Substitutions in a nanobody designed against Lactococcus arsenate reductase

The target was an arsenate reductase from Lactococcus, with the sequence: MIKVYFRGSCGSSRRAFSWFEKYNINVQKYQISKMTRSDLVKLLQLSDEGWKDIIKRPGKSSSEVRDAITYMELLSFNEALDFVLSHPYVLQTPIIIDGNNYLIGYNEDEIRKFLPKEYRRHRLLSE

The binder was a nanobody of 116 residues, with the starting sequence: EVQLQASGGGLVQAGGSLRLSCAASRSISSIFAMGWYRQAPGKQRELVASITNSGITFYPDSVKGRFAISRDNAENTVYLQMNSLKPEDTAVYYCNTRFSSGRQFWGQGTQVTVSS

A model of the two together, with the target as the first chain:
């Protein structure tokens, strides 16, 4: 079952939900504040660049978010996990997880990896 | 360089409260983060509270809701209010400063002992 962690104020989250609805794909929706330790560890294990892939970009963030990211980067692994779970505003949204597949943010091409084979075949025939 | 003077430790019964103080030798407004760590015999030193110069606080689950860190820039002092103390809170408590570069400075410890 596909999980989508989202933020209501996030345009990319809304675009991801619209895409899943368009292809009639059911997803489990969770506010980003409901991020679990186990899912966060899984994301870090799957990511190529670790935290860099998962947290917000400092240059496009408020001073509070920038300071939080700076502090997080000074912590040990377990401390950083606990810090992020108590400060979920540092995380990018949406975060999409299905088994060993994940996507951070919305990307029209990359999100297609969540299509079942029958939906891909159906889309090609209908175009 | 920052010199740190920690005080306020002592013996208290379970359920009691203590307030630790950490006075810094220079203005704490220029220090990125200050915190409290503790170390019990045979255990690794662990972070129990921190506060950034912008006011972001952090507590691990073991003390969340019971401990509160605060700072007084005018007095160059950081406080740790410890409430609802448990015997497992028994440790030497150290205050710490951290610069954005990652460089750290430590105070001498103050013993906190919580009797059952």

The site was a mostly helical stretch of the target from Glu64 to Tyr89, where Tyr71, Leu74 and Phe83 offered nonpolar surface among the acidic Asp67, Glu79 and Asp82. Residues are numbered sequentially along each chain, not by an antibody scheme. All structures and effects on binding came from a predictive model, and none was measured. Each design was made from, and compared with, the best sequence up to that point, called the parent sequence.

The first design changed Phe58 to Tyr in the binder's CDR2, and predicted binding was greatly reduced. Phe58 had rested against target Asp82 and Phe83. Tyrosine keeps the ring and adds a hydroxyl, which may have been costly to bury there, but the variant could not be placed reliably on the target, so its contacts were unknown.

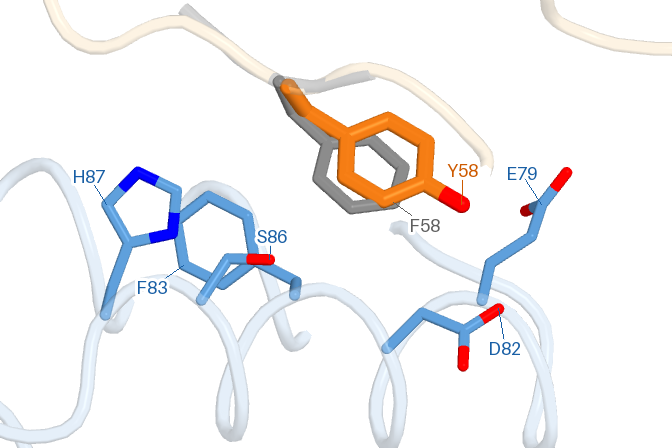
Binder Phe58 to Tyr, with the old side chain in gray, the new one in orange, and target residues including Asp82 and Phe83 in blue. Each close-up shows one of several predicted models, with close polar atoms joined by dashes; the description keeps to bonds found in a majority of the models.

Changing Gly102 to Ser in CDR3 reduced predicted binding. The glycine had only grazed target Leu74, and the serine design gave no dependable complex. So marginal a contact did not explain the loss.

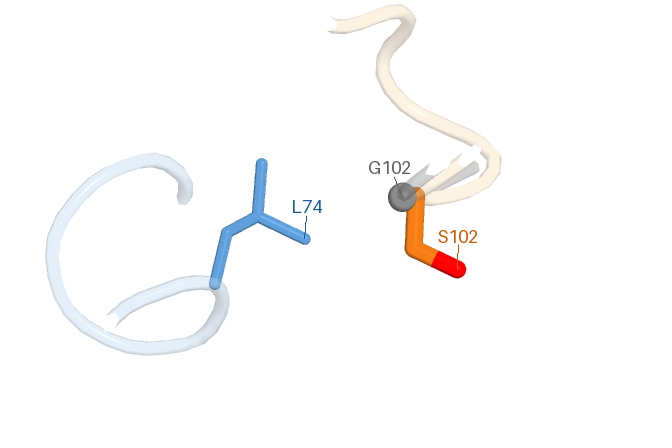
Binder Gly102 to Ser, beside target Leu74.

The design carrying Phe58 to Arg scored far below the parent sequence. A positive charge might seem suited to target Glu79 and Asp82, but no trustworthy binding arrangement emerged. Any attraction probably failed to make up for losing the phenyl ring against target Phe83.

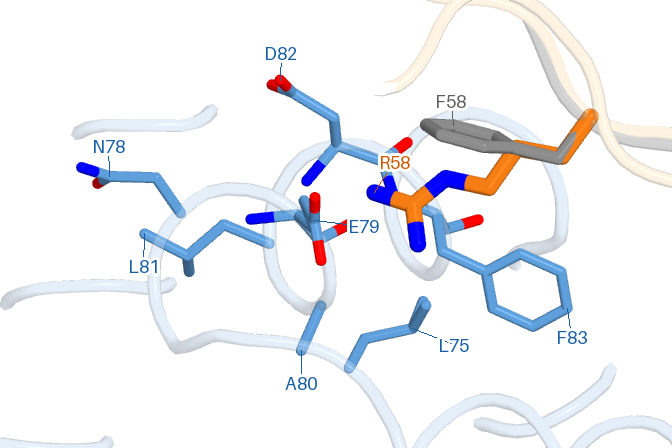
Binder Phe58 to Arg, overlaid on the parent pose near target Glu79, Asp82 and Phe83.

Substituting Phe58 to His was expected to hurt binding. Histidine retains a flat ring, but one that is smaller and more polar, and it plausibly covered target Asp82 and Phe83 less well. The variant's own contacts remained uncertain.

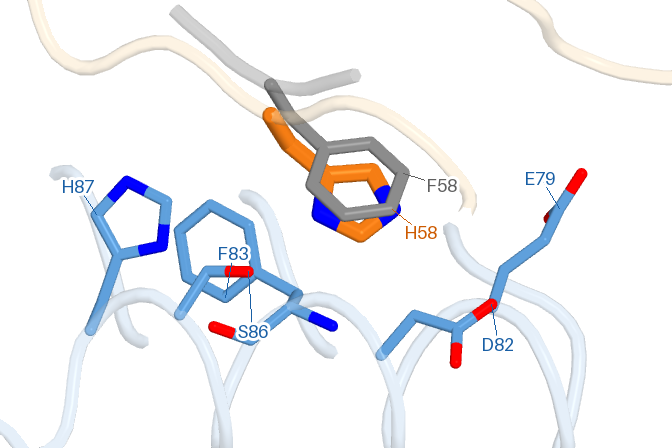
Binder Phe58 to His, with target Asp82, Phe83, Ser86 and His87.

With Ser50 to Ala in CDR2, predicted binding fell sharply. The serine had lain against target Tyr71 and formed a hydrogen bond with it. Alanine lacks only the hydroxyl, which suggested that this bond mattered, although the new complex was too uncertain to inspect.

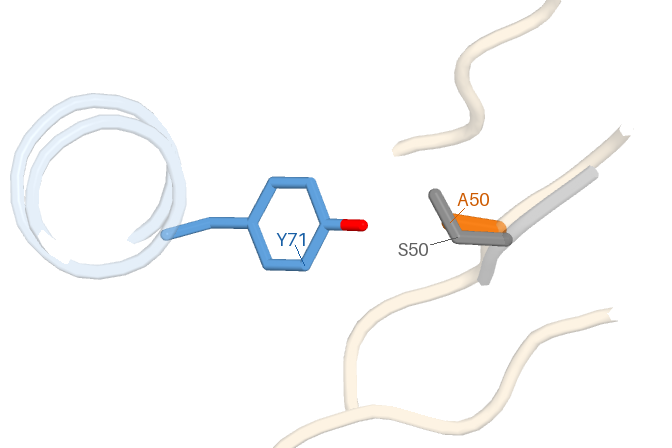
Binder Ser50 to Ala, beside target Tyr71.

Ile56 to Leu, also in CDR2, scored far below the parent sequence. The isoleucine had been nestled among target Glu64, Asp67, Ala68, Phe83 and His87, whereas the leucine design had no well-defined placement. The two side chains are alike in size and hydrophobicity, so the fit probably depended on where the chain branches.

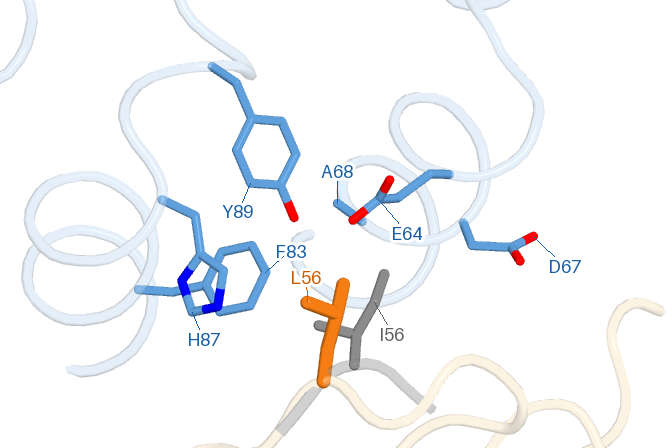
Binder Ile56 to Leu, among target Glu64, Asp67, Ala68, Phe83 and His87.

The substitution Phe58 to Lys greatly reduced predicted binding. No reliable structure supported a salt bridge to target Asp82. As with arginine, a flexible, charged chain appeared to be a poor replacement for a ring lying against target Phe83.

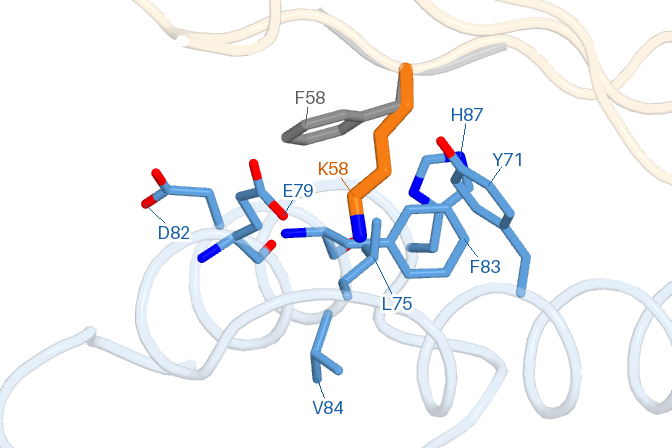
Binder Phe58 to Lys, superimposed on the parent pose with target Glu79, Asp82 and Phe83.

Changing Phe58 to Ile was expected to hurt binding severely. The side chain stayed nonpolar, yet the model could not settle the binder on the target. Hydrophobicity alone therefore seemed insufficient against target Asp82 and Phe83, where the reach and flat face of phenylalanine may also have counted.

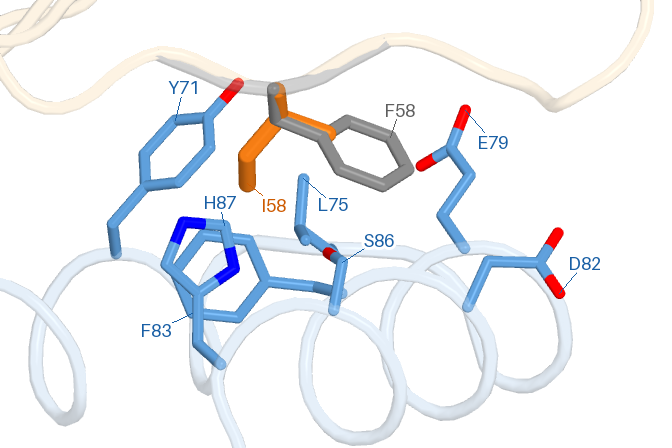
Binder Phe58 to Ile, laid onto the parent pose near target Asp82, Phe83 and His87.

In CDR3, Ser100 to Asn scored far below the parent sequence. The serine had made only glancing contact with target Thr70 and Leu74. A longer, strongly polar amide may have suited their methyl groups poorly, but there was no dependable complex in which to check this.

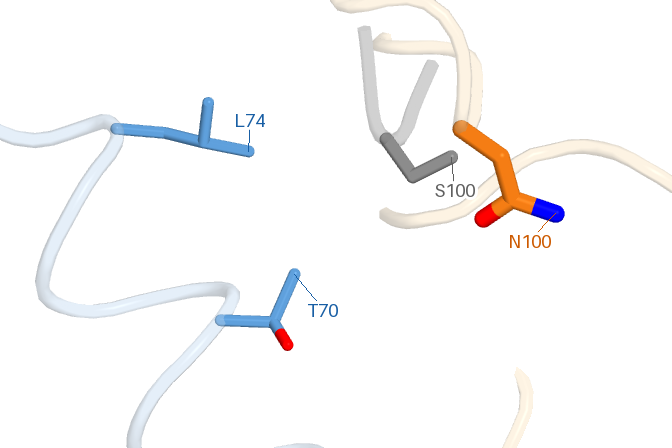
Binder Ser100 to Asn, overlaid on the parent pose beside target Thr70 and Leu74.

Ser54 to Pro in CDR2 caused a large reduction in predicted binding. The serine had formed a hydrogen bond with target Asp67. Proline has neither a hydroxyl nor a backbone NH to offer a carboxylate, and it also restricts loop shape. With the variant's position unresolved, either effect could have been responsible.

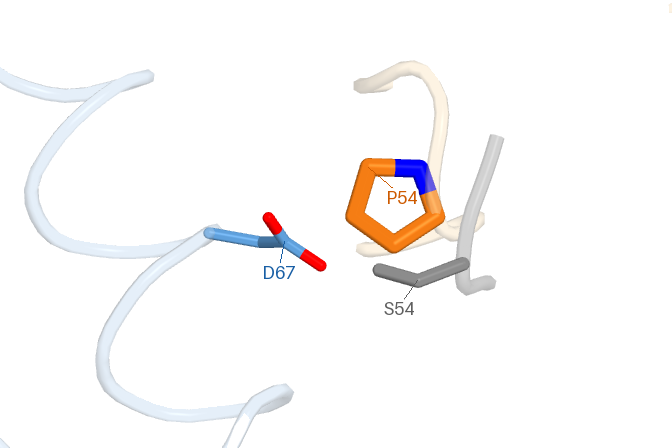
Binder Ser54 to Pro, beside target Asp67.

The CDR1 substitution Phe32 to His strongly reduced predicted binding. Phe32 had spread across target Asp67, Thr70, Tyr71 and Leu74, along one face of a helix. The histidine design yielded no credible arrangement, and its polar ring was probably a poorer cover for that surface.

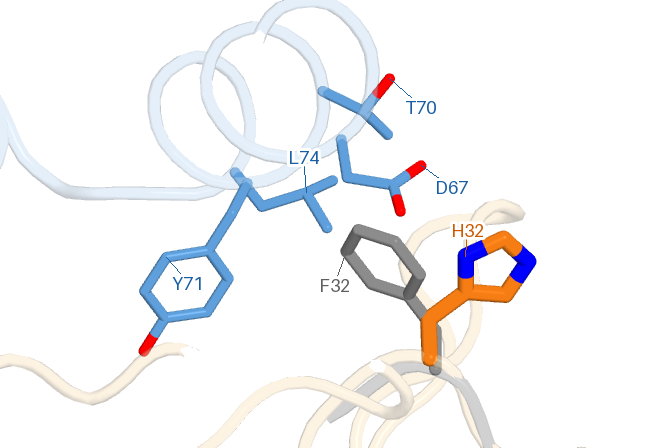
Binder Phe32 to His, superimposed on the parent pose with target Asp67, Thr70, Tyr71 and Leu74.

Changing Ser100 to Thr in CDR3 improved predicted binding. Where serine had merely brushed target Thr70 and Leu74, threonine sat against Thr70. It keeps a short side chain and a hydroxyl while adding a methyl group, which likely supplied a close contact that the amide of asparagine could not. This design became the parent sequence.

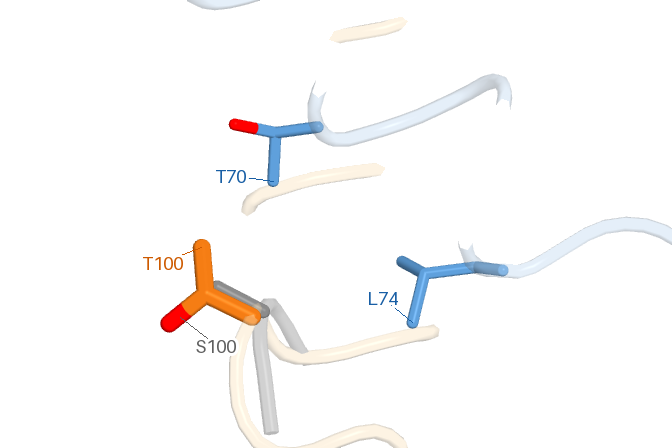
Binder Ser100 to Thr, with target Thr70 and Leu74.

Phe58 to His, now made alongside Thr100, scored far below the new parent sequence. The phenylalanine had still leaned on target Asp82 and Phe83, and the histidine variant again could not be positioned with certainty. The change in CDR3 evidently did not make a polar ring acceptable here.

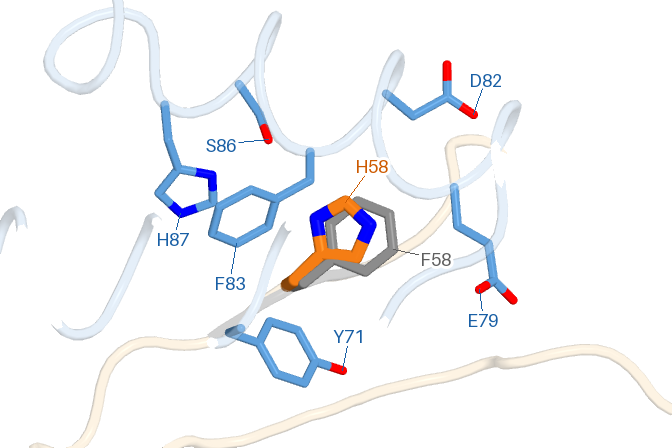
Binder Phe58 to His, laid onto the parent pose near target Tyr71, Asp82 and Phe83.

The design with Thr57 to Leu in CDR2 scored above the parent sequence. Both residues formed a hydrogen bond to target His87 through the binder's backbone, an interaction that can survive a change of side chain. Leucine made no new contact, so the contacts left the gain unexplained. Leu57 was carried forward together with Thr100.

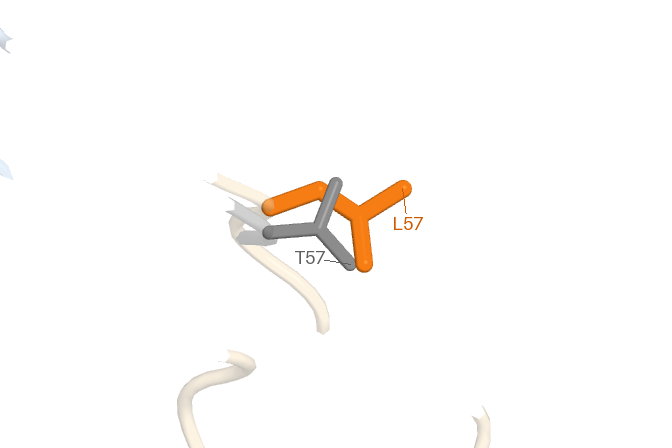
Binder Thr57 to Leu, with no target residue near enough to be drawn.

Substituting Arg98 to Lys in CDR3 was expected to help binding. In the parent sequence, arginine formed a hydrogen bond to the backbone of target Leu74, whereas lysine lay against that residue without the bond. The positive charge was preserved, and the slimmer side chain may have fitted better beside the leucine. Lys98 joined Leu57 and Thr100 in the parent sequence.

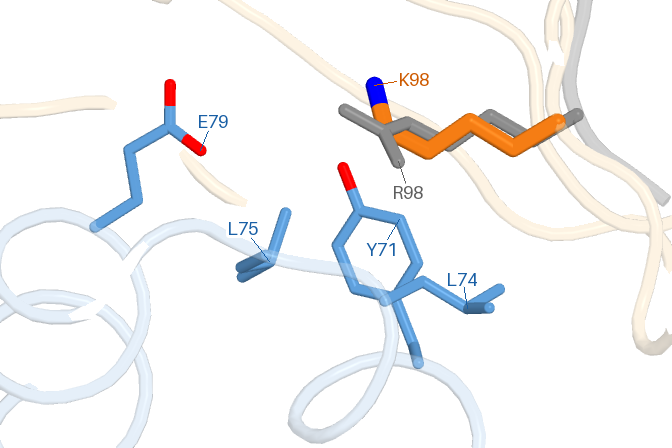
Binder Arg98 to Lys, with target Tyr71, Leu74, Leu75 and Glu79.

Gly102 to Arg in CDR3 left predicted binding essentially unchanged. Glycine had scarcely reached target Leu74, while arginine rested on it and formed a hydrogen bond to the backbone of target Glu73. The cost of ordering a long, flexible side chain may have offset these contacts. The substitution was not kept.

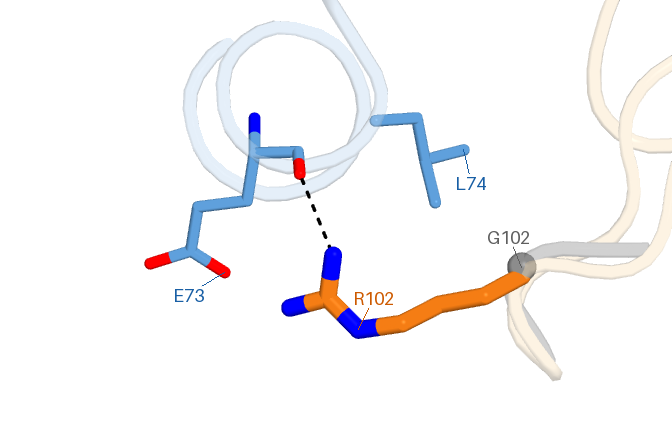
Binder Gly102 to Arg, beside target Glu73 and Leu74.

The best design overall combined Thr57 to Leu, Arg98 to Lys and Ser100 to Thr. It scored far above the starting nanobody, and its interface was predicted with confidence. Its sequence was: EVQLQASGGGLVQAGGSLRLSCAASRSISSIFAMGWYRQAPGKQRELVASITNSGILFYPDSVKGRFAISRDNAENTVYLQMNSLKPEDTAVYYCNTKFTSGRQFWGQGTQVTVSS

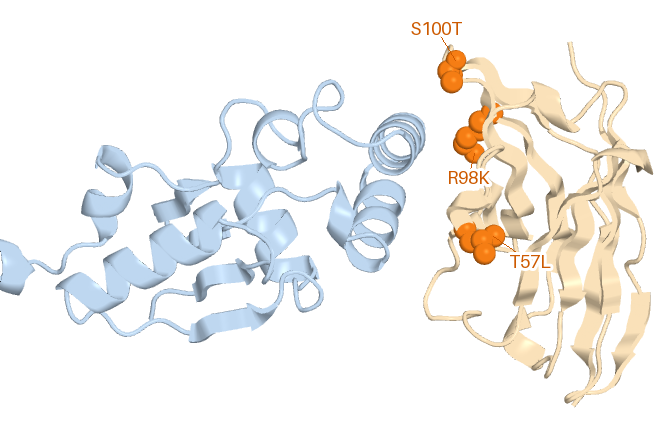
The whole final complex, with the target in pale blue, the binder in pale orange, and binder Leu57, Lys98 and Thr100 as orange spheres.

Taken together, the predictions favored a binder that met this site with closely fitted nonpolar side chains, despite the acidic residues around it. Binder Phe32 covered the target helix from Asp67 to Leu74, the beta-branched Ile56 sat among target Asp67, Ala68, Phe83 and His87, and Phe58 lay against target Asp82, Phe83, Ser86 and His87 in the final complex. Small hydroxyl side chains were favored at binder positions 50 and 54, where they bonded to target Tyr71 and Asp67, respectively. Binder Ala33 and Thr52 also contacted target Tyr71, and framework Leu47 met target Glu79, but these were never varied.

Around that core, the predictions favored leucine at binder position 57, lysine at 98 beside target Leu74, and threonine at 100 against target Thr70, while added contacts from arginine at 102 brought no clear benefit. They disfavored polar, charged or branched aliphatic replacements for Phe58, histidine at 32, leucine at 56, alanine at 50, proline at 54, asparagine at 100 and serine at 102. Even conservative substitutions in the core were expected to hurt, and the predicted gains came from positions with lighter or backbone-only contact.